# Shaping a minibinder against a bacterial dehydratase

The target was 3-hydroxyacyl-ACP dehydratase from Gammaproteobacteria, an enzyme of fatty acid synthesis. The surface covered by the 89-residue binder included the target's N-terminal strand, a loop bearing histidine and phenylalanine, the start of a helix and a neighboring stretch of strand. Nothing here was made or tested in a lab: structures and outcomes alike were computed.

Target sequence: MKFEVNALIDRVVELAEWESILCISTVPEQSPLFDGHFPGNPIVPGVLLVESMAQASGYLYMLSSGFERMPYLVNIRSAKFKRFVCPGDVLDISSQLTHRGDGYLLYKAQIHCSQVVATAEFMLRLMDFPNAVLKDSVIGSVTKAKENK

Starting binder: SFFLFLYIYAEGGDGMSLNEIIDRLFEQIPDNEELERLKEEVKEALSEQDDEFFKPLDESDNYDVIVVKEKDPETGTKYLTLAIYRKNQ

Predicted structure:
């Protein structure tokens, strides 16, 4: 089963530029994704939990740098899934920048829903935006999340 | 978005082995030389661990792959979830 994944971050709650970010993401009550994972027992796939932490980390970079470059998830050093995430869950996604390298960034991130549900450590690679249309779209999505509520 | 594709497969559930699923997935991507190395790395990594697993495949210039082994808590059925991330679009 194949899905295209879009923006997962609904709101940026806290931002300390070049240091940390706290975001909120609400799991939809219904999604075609849950038809396959799992039939009759809808649970968010672990790869989407990692992707949500990576997007929050990318938001931290883009808001800190003024959208200088585009971050891509390229290396997962570790990830741990402690509790299932279900439709309707409201996720607190926090990320901390741990290292700024030449063209890459390292992060530690976690997701809370009453308790810690997932943790990960990973690298984002910084690439040029491929074109102005994509850059404007990304700015729009990140700015919307930052200004929400 | 950060993902190019997300794939969800039940281990043994649709008559395809894990290796066949991986082979079919990588055939959909046009450039083969770099993909062949990534494909074999994914197969090796998945054969080495029983629990939740991520393989960071950052040696490719054009692709990254994220893999998680998961289990349906109700049925015990094992699943593989894969995200293939295409760089440089």
């Amino acid at each position: 089963m194949k899905f295209e994944v879009n923006a997962l971050i609904d709101r940026v709650v806290e931002l300390a530029e070049w240091e940390s970010i706290l975001c909120i993401s609400t799991v939809p009550e219904q999604s075609p994704l849950f038809d396959g994972h799992f039939p009759g027992n809808p649970i968010v796939p672990g790869v989407l939990l990692v992707e949500s932490m990576a997007q929050a980390s990318g938001y931290l970079y883009m808001l800190s740098s003024g959208f200088e470059r585009m971050p891509y998830l390229v290396n997962i050093r570790s990830a741990k899934f402690k509790r299932f995430v279900c439709p309707g869950d409201v996720l607190d996604i926090s990320s901390q920048l741990t290292h700024r390298g030449d063209g890459y960034l390292l992060y530690k991130a976690q997701i809370h829903c009453s308790q810690v549900v997932a943790t990960a450590e990973f690298m984002l690679r910084l690439m040029d935006f491929p074109n102005a249309v994509l850059k404007d779209s990304v700015i729009g999505s990140v700015t919307k999340a930052k200004e929400n509520k | 978005s950060f993902f190019l594709f997300l794939y969800i497969y039940a281990e043994g559930g649709d008559g395809m082995s894990l290796n066949e699923i991986i082979d079919r997935l990588f055939e959909q991507i046009p450039d083969n030389e770099e993909l062949e190395r990534l494909k074999e790395e994914v197969k090796e990594a998945l054969s080495e661990q029983d629990d939740e697993f991520f393989k960071p495949l950052d040696e490719s210039d054009n692709y990254d792959v994220i893999v998680v082994k998961e289990k349906d808590p109700e049925t015990g059925t094992k699943y593989l979830t894969l995200a293939i991330y295409r760089k440089n679009q």

Each trial mutated the best design so far, and its mutations were kept only if predicted binding improved.

Trial 1. Q28Y+D64I changed a glutamine in the binder's first helix that grazed target Lys2, and a third-strand aspartate resting on target Val74. With both in place, predicted binding was weaker than for the starting design. The complex could not be modelled with confidence, so there were no dependable contacts to explain the loss.

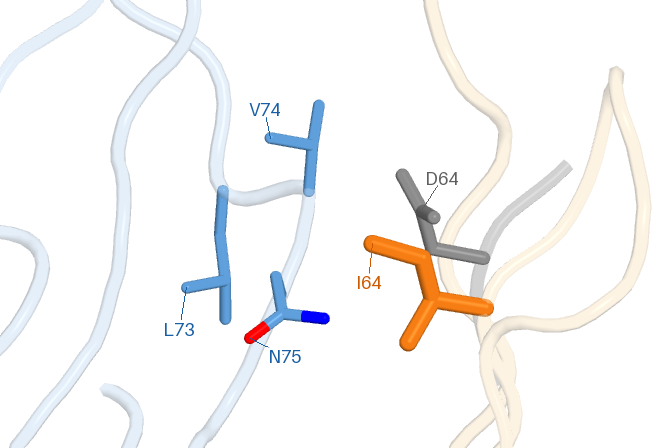
D64I near target Leu73, Val74 and Asn75, with the old side chain in gray, the new one in orange and target residues in blue. Only one of the repeated predictions is pictured each time, with dashes for its possible hydrogen bonds; a bond that most other predictions lack is treated as absent in the text.

Trial 2. V68M+N88R replaced a third-strand valine that touched target Val47 and a loop asparagine with no lasting contact. After these mutations, the binder was predicted to bind tighter, and both were kept. Met68 still met target Val47 and also reached Gly46 and Phe81, while Arg88 only brushed target Leu134. The longer, flexible methionine plausibly filled hydrophobic space beyond valine's reach, although its effect was not isolated.

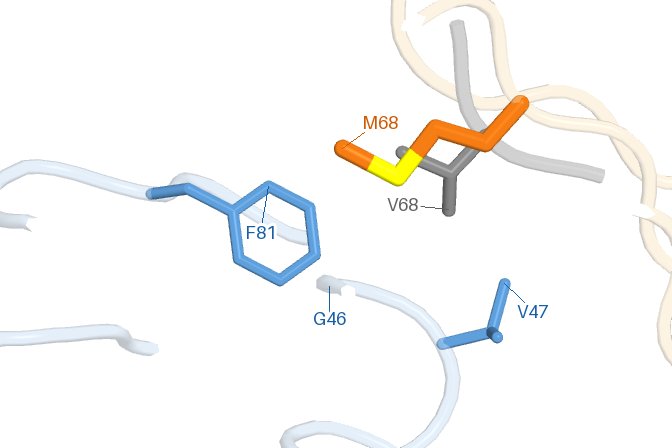
V68M beside target Gly46, Val47 and Phe81.

Trial 3. Y7L+Y9I removed two tyrosines from the binder's first strand, one lying against target Lys2 and the other just reaching Met1. The pair left a weaker binder by prediction. Leu7 stayed on target Lys2, but Ile9 found no stable partner, and binder Thr81 lost target Val47. The smaller side chains may have covered the target's N-terminus less well, but neither could be blamed individually.

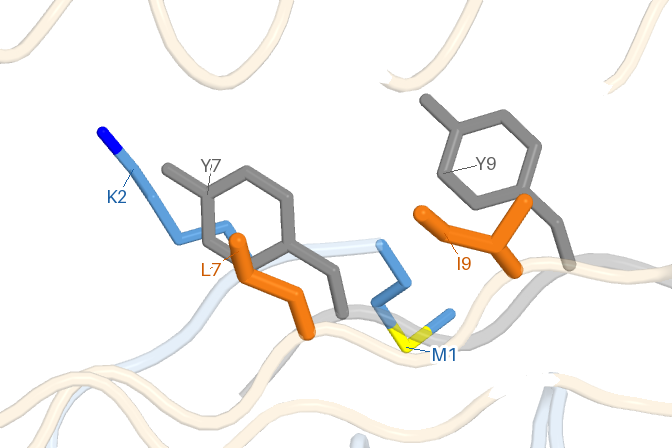
Y7L and Y9I near target Met1 and Lys2.

Trial 4. L4R+Y79F+A83L altered one loop and two fourth-strand positions. Binder Leu4 had touched target Val5 and Glu51, with a backbone hydrogen bond to Val5; Tyr79 had rested on target Phe38, and Ala83 on target Val47. The sequence containing all three bound more tightly in the model and became the best design so far. Arg4 preserved leucine's contacts and added a salt bridge to target Glu51. Phe79 stayed on target Phe38, and Leu83 spread across target Val5, Val47 and Glu51. Charge pairing and fuller hydrophobic packing could each have helped.

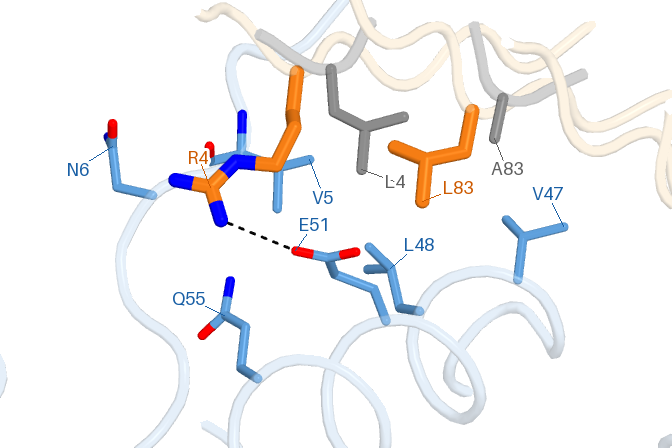
L4R and A83L among target Val5, Val47, Leu48 and Glu51.

Trial 5. F3Q+Y7H put polar residues in place of a loop phenylalanine that skimmed target Glu4 and the tyrosine lying on target Lys2. The predicted verdict was neutral, so neither was kept. Gln3 skimmed the same glutamate, and His7 maintained the lysine contact. In this pose, the phenylalanine apparently had little to lose, and one flat ring could stand in for another.

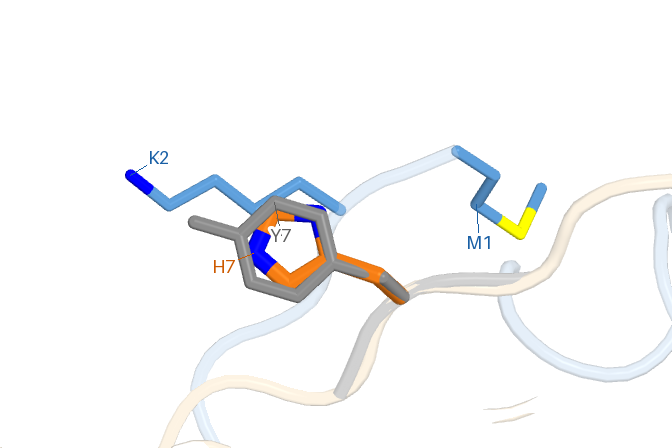
Y7H beside target Met1 and Lys2.

Trial 6. F5P+P56A exchanged a loop phenylalanine touching target Lys2 and Glu4, and a second-strand proline at the fringe of target Ile76. With these in place, predicted binding was stronger than for the best design so far, and both went forward. Pro5 sat against target Val5 and made a backbone hydrogen bond to it, while Ala56 had no regular contact. Binder Phe3 gained target Met70 and Met127, although Arg4 lost its salt bridge and backbone bond, and Leu6 its backbone bond to target Phe3. Proline restricts backbone geometry and may have steered the binder's N-terminus into a better arrangement.

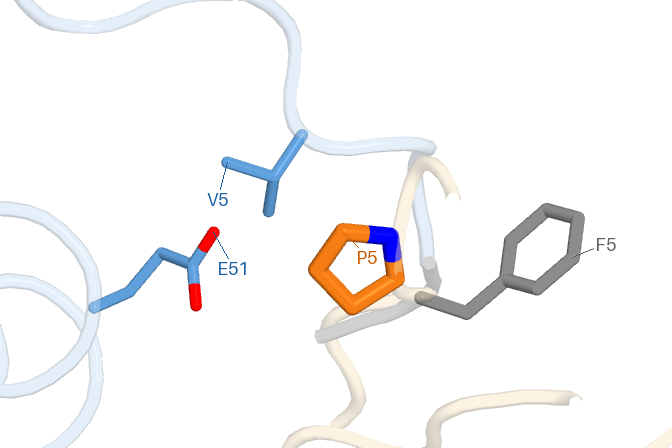
F5P near target Val5 and Glu51, with the old binder laid onto the new pose.

Trial 7. F3N+L57F changed two loop residues. Binder Phe3 now lay among target Met70, Met127, Pro130 and Leu134, whereas Leu57 only grazed target Val74. After the swap, the binder was expected to bind more loosely. Asn3 retained only target Met70, Phe57 made no steady contact, and the backbone bond to target Val5 passed from Pro5 to Leu6. A polar residue had been tolerated at position 3 in trial 5, but it probably cost more once the ring had a hydrophobic patch to cover.

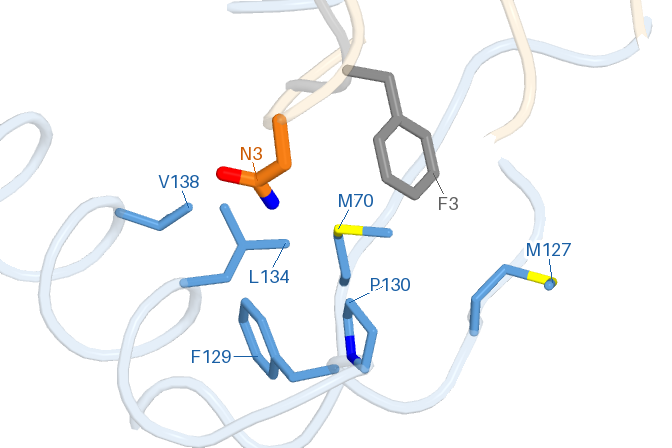
F3N facing target Met70, Met127, Pro130 and Leu134.

Trial 8. Y9L+Q28Y replaced binder Tyr9, which touched target Met1 and Gly36 and was backbone-bonded to Met1, and Gln28, which hydrogen-bonded to the target's Met1 backbone and to Lys2. This left a much weaker binder in the prediction. Leu9 held all of tyrosine's contacts and added target His37. Tyr28 stayed with target Lys2 but lost the Met1 bond, and a salt bridge from binder Glu59 to target Arg125 disappeared. Those lost polar contacts may have mattered. Q28Y had also featured in the loss in trial 1, again with a companion mutation.

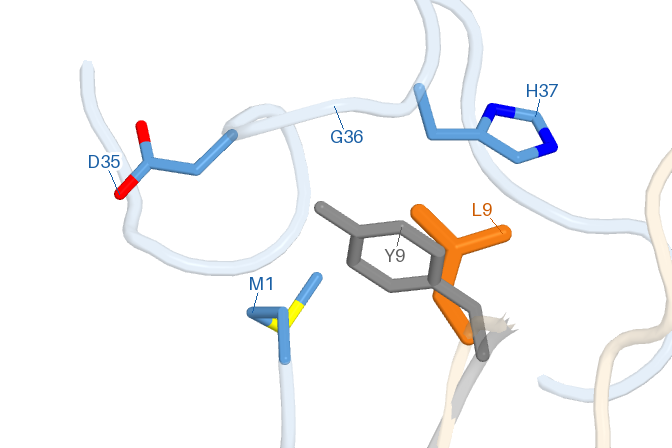
Y9L beside target Met1, Gly36 and His37.

Trial 9. I8Y+Y9I changed first-strand neighbors: Ile8, against target Lys2, and Tyr9, on target Met1 and Gly36. The sequence containing them was predicted to bind more tightly and became the best design so far. Tyr8 stayed on target Lys2, Ile9 traded the old contacts for target His37, and binder Phe2 picked up target Met70. The Glu59 salt bridge vanished here too, so its loss alone hardly explained trial 8. Since Y9I had been part of a loss in trial 3, its value probably depended on its surroundings.

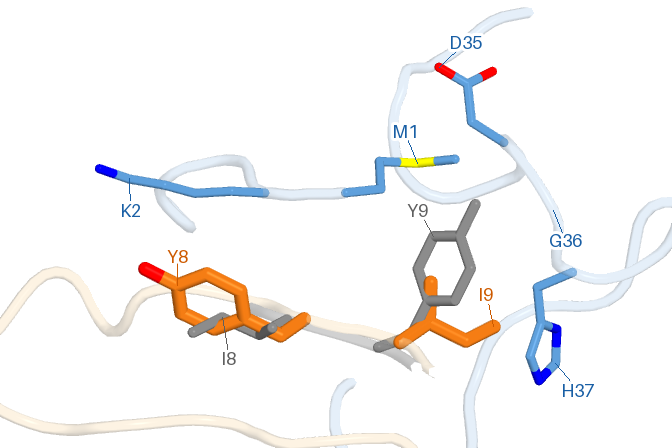
I8Y and Y9I near target Met1, Lys2, Gly36 and His37.

Trial 10. F53W+E70R enlarged two strand residues. Binder Phe53 occupied the hydrophobic patch of target Val50, Ile76, Ala79 and Phe81, which Phe54 had filled in the starting design. Binder Glu70 hydrogen-bonded to target His37 and the backbone of Gly46. The computed verdict was a large loss. No reliable pose emerged, leaving only chemical inference: tryptophan may have been too bulky, and arginine could not accept hydrogen bonds as glutamate had.

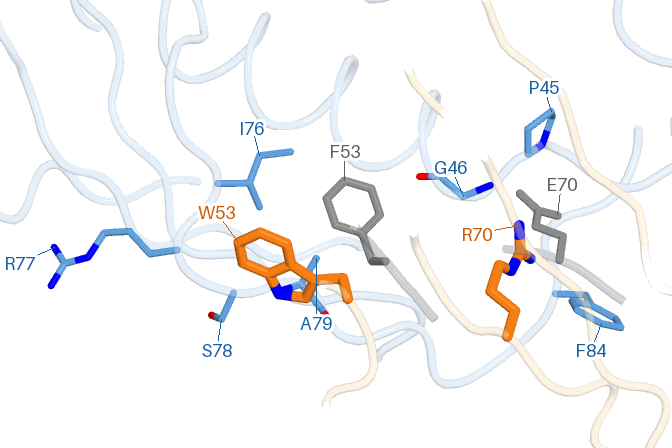
F53W and E70R with target Pro45, Gly46, Ile76 and Ala79.

Trial 11. K55M+P73T+R88Y changed a second-strand lysine lying along target Val74 and Ile76, a loop proline nestled against target Phe38, Ile43 and Phe84, and an arginine with no persistent contact. With all three in place, predicted binding was about the same, and they were dropped. Met55 extended to target Leu73 and Asn75, but Thr73 kept only a faint touch on target Phe84, and Tyr88 found no partner. Packing gained at one site may have offset packing lost at another.

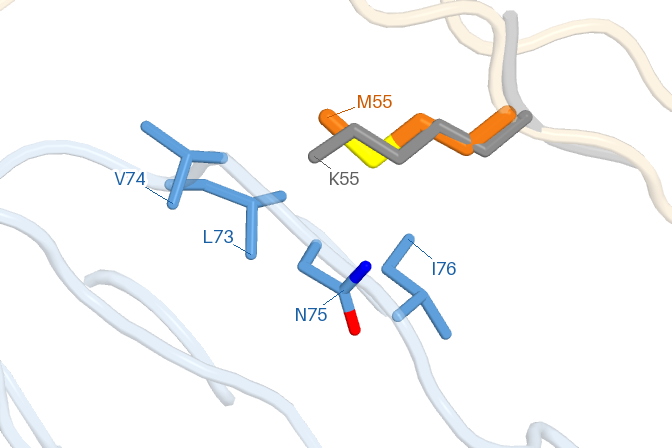
K55M along target Leu73, Val74, Asn75 and Ile76.

Trial 12. F2N+Y8F replaced a loop phenylalanine on target Met70 and Val138, and removed the hydroxyl from the tyrosine on target Lys2. After both, the binder was expected to bind as before, so the best design so far stood. Asn2 moved to target Tyr72 and hydrogen-bonded to the backbone of Leu73, while Phe8 only brushed target Met1 and Lys2. The new bond perhaps compensated for the missing ring.

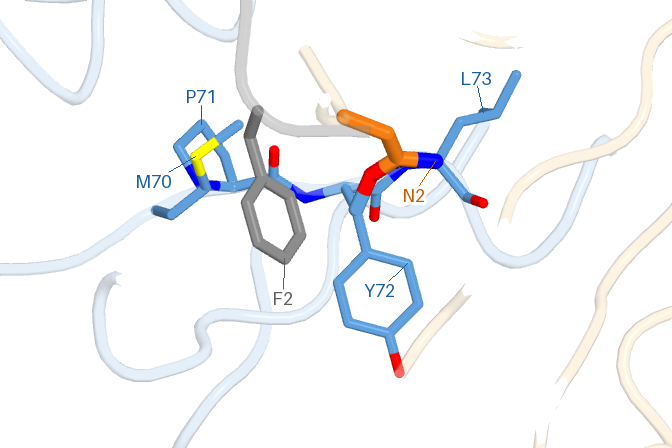
F2N near target Met70, Tyr72 and Leu73, with the old binder laid onto the new pose.

Trial 13. P5R+F53Y replaced the proline backbone-bonded to target Val5 and added a hydroxyl to the phenylalanine on target Val50, Ile76, Ala79 and Phe81. The pair left a far weaker predicted binder, in a shifted pose. Arg5 merely grazed target Glu4, and Tyr53 left the patch, which binder Phe54 partly took over. Burying a hydroxyl among nonpolar groups is costly and could explain that retreat, though losing proline's rigidity may also have hurt.

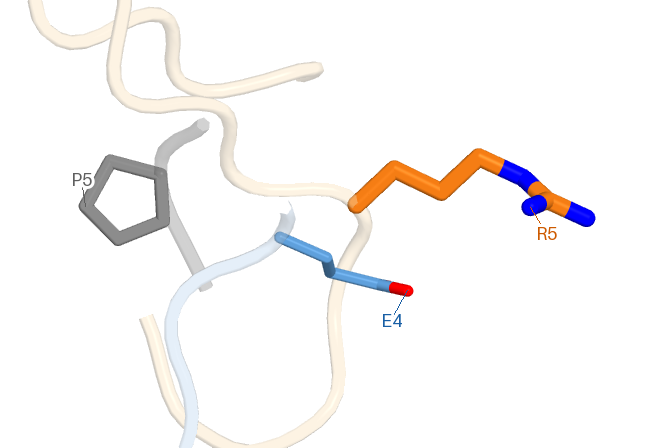
P5R near target Glu4, with the old binder laid onto the new pose.

Trial 14. E70F+F79W+K87L changed the glutamate bonded to target His37 and Gly46, the phenylalanine on target Phe38, and a fourth-strand lysine against target Tyr72. This sequence bound much more loosely in the model. Phe70 lost both hydrogen bonds and touched target Phe38 instead. Trp79 stayed on target Phe38 and added Gly36, and Leu87 remained on target Tyr72. Binder Phe54 also partly replaced Phe53 on the hydrophobic patch. Together with trial 10, this suggested that position 70 needed a hydrogen-bond acceptor, although neither trial isolated it.

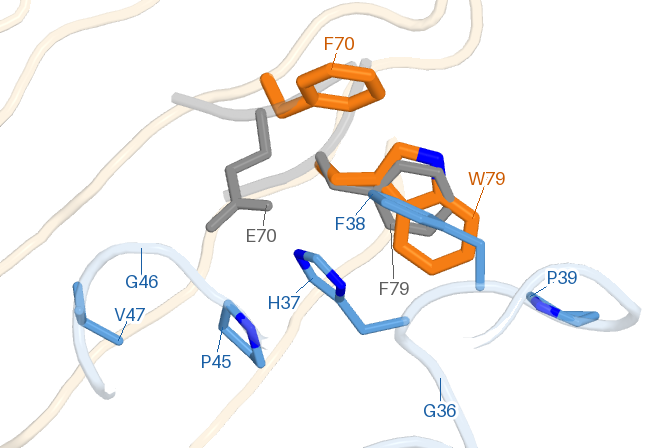
E70F and F79W among target Gly36, His37, Phe38 and Gly46.

Trial 15. Y8F+Y85D altered the tyrosine on target Lys2 and a fourth-strand tyrosine that touched and hydrogen-bonded to target Glu51. The predicted verdict was neutral, and neither was retained. Phe8 shifted to target Met1, and Asp85 made no lasting contact. Despite the lost bond and the risk of repulsion between two acids, the Tyr85 interaction appeared dispensable, as did the hydroxyl of Tyr8.

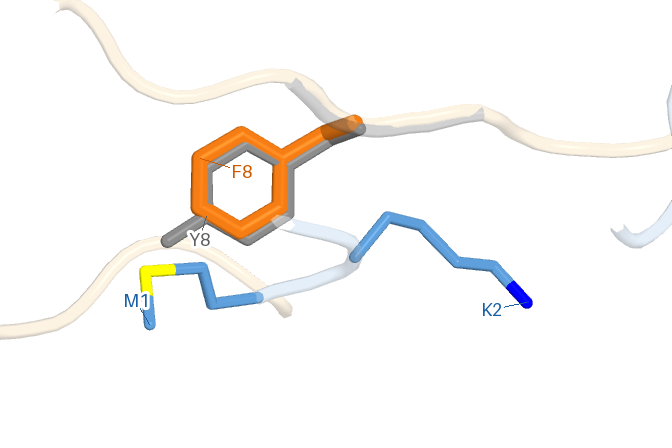
Y8F beside target Met1 and Lys2.

Trial 16. Y7F+K87L changed binder Tyr7, by now lying against target Phe3, Pro45 and Val47 with a backbone bond to Phe3, and the lysine on target Tyr72. With these in place, predicted binding was far weaker than for the best design so far. The pose was too uncertain to show why. Tyr7 had tolerated histidine when it faced target Lys2, but its hydroxyl may have mattered in this new setting. Alternatively, K87L, shared with trial 14, may have been responsible.

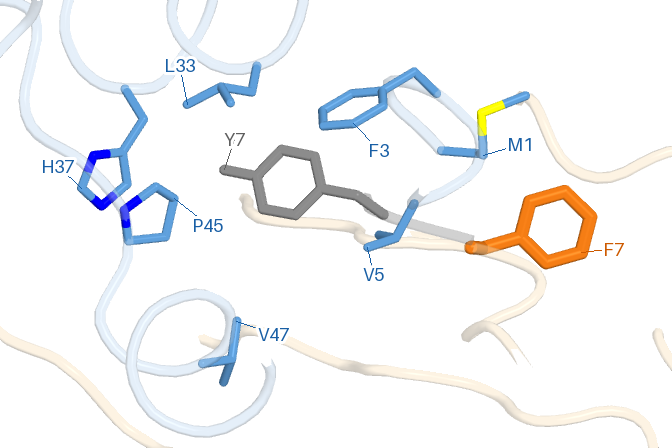
Y7F among target Phe3, His37, Pro45 and Val47.

Trial 17. T81L+R88N replaced a fourth-strand threonine in light contact with target His37, Pro45 and Val47, and the unengaged loop arginine. Afterward, the binder was predicted to bind much more loosely. Leu81 pressed against target Pro45 and Val47, and Asn88 had no stable contact. Binder Phe53 again lost target Val50, Ile76 and Ala79, with Phe54 taking the last two. Leucine may have crowded the interface, gaining local contact at the expense of the wider fit.

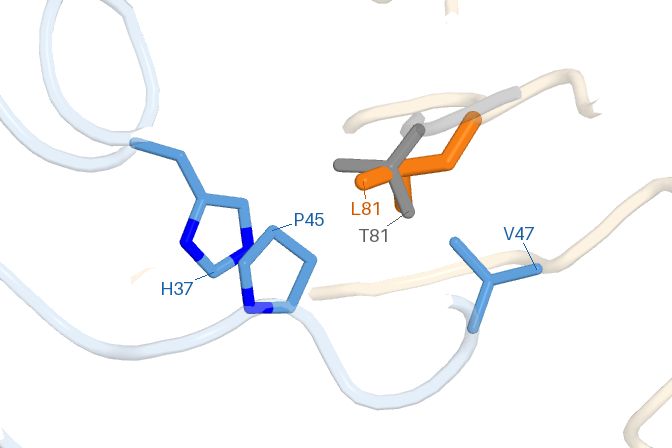
T81L beside target His37, Pro45 and Val47.

The best design overall came from trial 9 and carried L4R, F5P, I8Y, Y9I, P56A, V68M, Y79F, A83L and N88R. It had a confidently modelled interface and far stronger predicted binding than the start.

Final binder: SFFRPLYYIAEGGDGMSLNEIIDRLFEQIPDNEELERLKEEVKEALSEQDDEFFKALDESDNYDVIVMKEKDPETGTKFLTLLIYRKRQ

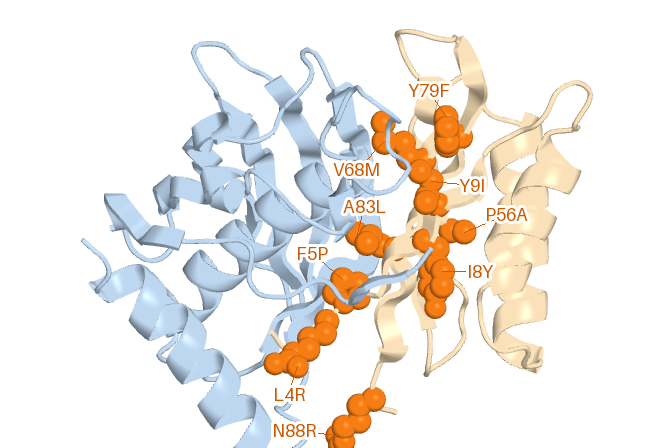
The final complex, with the target in pale blue, the binder in pale orange and side chains that differ from the start as orange spheres.

What did this target want? With the caveat that mutations always came in groups, the predictions favored hydrophobic side chains of well-matched size at the center: binder Phe53 on target Val50, Ile76, Ala79 and Phe81, Met68 on target Gly46 and Phe81, and Ile66 and Leu83 on target Val47. Beside them, they favored an acceptor, Glu70, for target His37 and the Gly46 backbone, with binder Pro73 and Phe79 covering target Phe38.

Along the target's N-terminal strand, the favored design made backbone hydrogen bonds through Pro5 and Tyr7, with Gln28 bonded to target Met1 and binder Phe3 on target Tyr72 and Met127. Binder positions 2, 8 and 85 looked more forgiving. The predictions argued against a larger or more polar ring at 53, replacing Glu70 or Gln28, and added bulk at 81, and they urged caution with Pro5, Tyr7 and Lys87.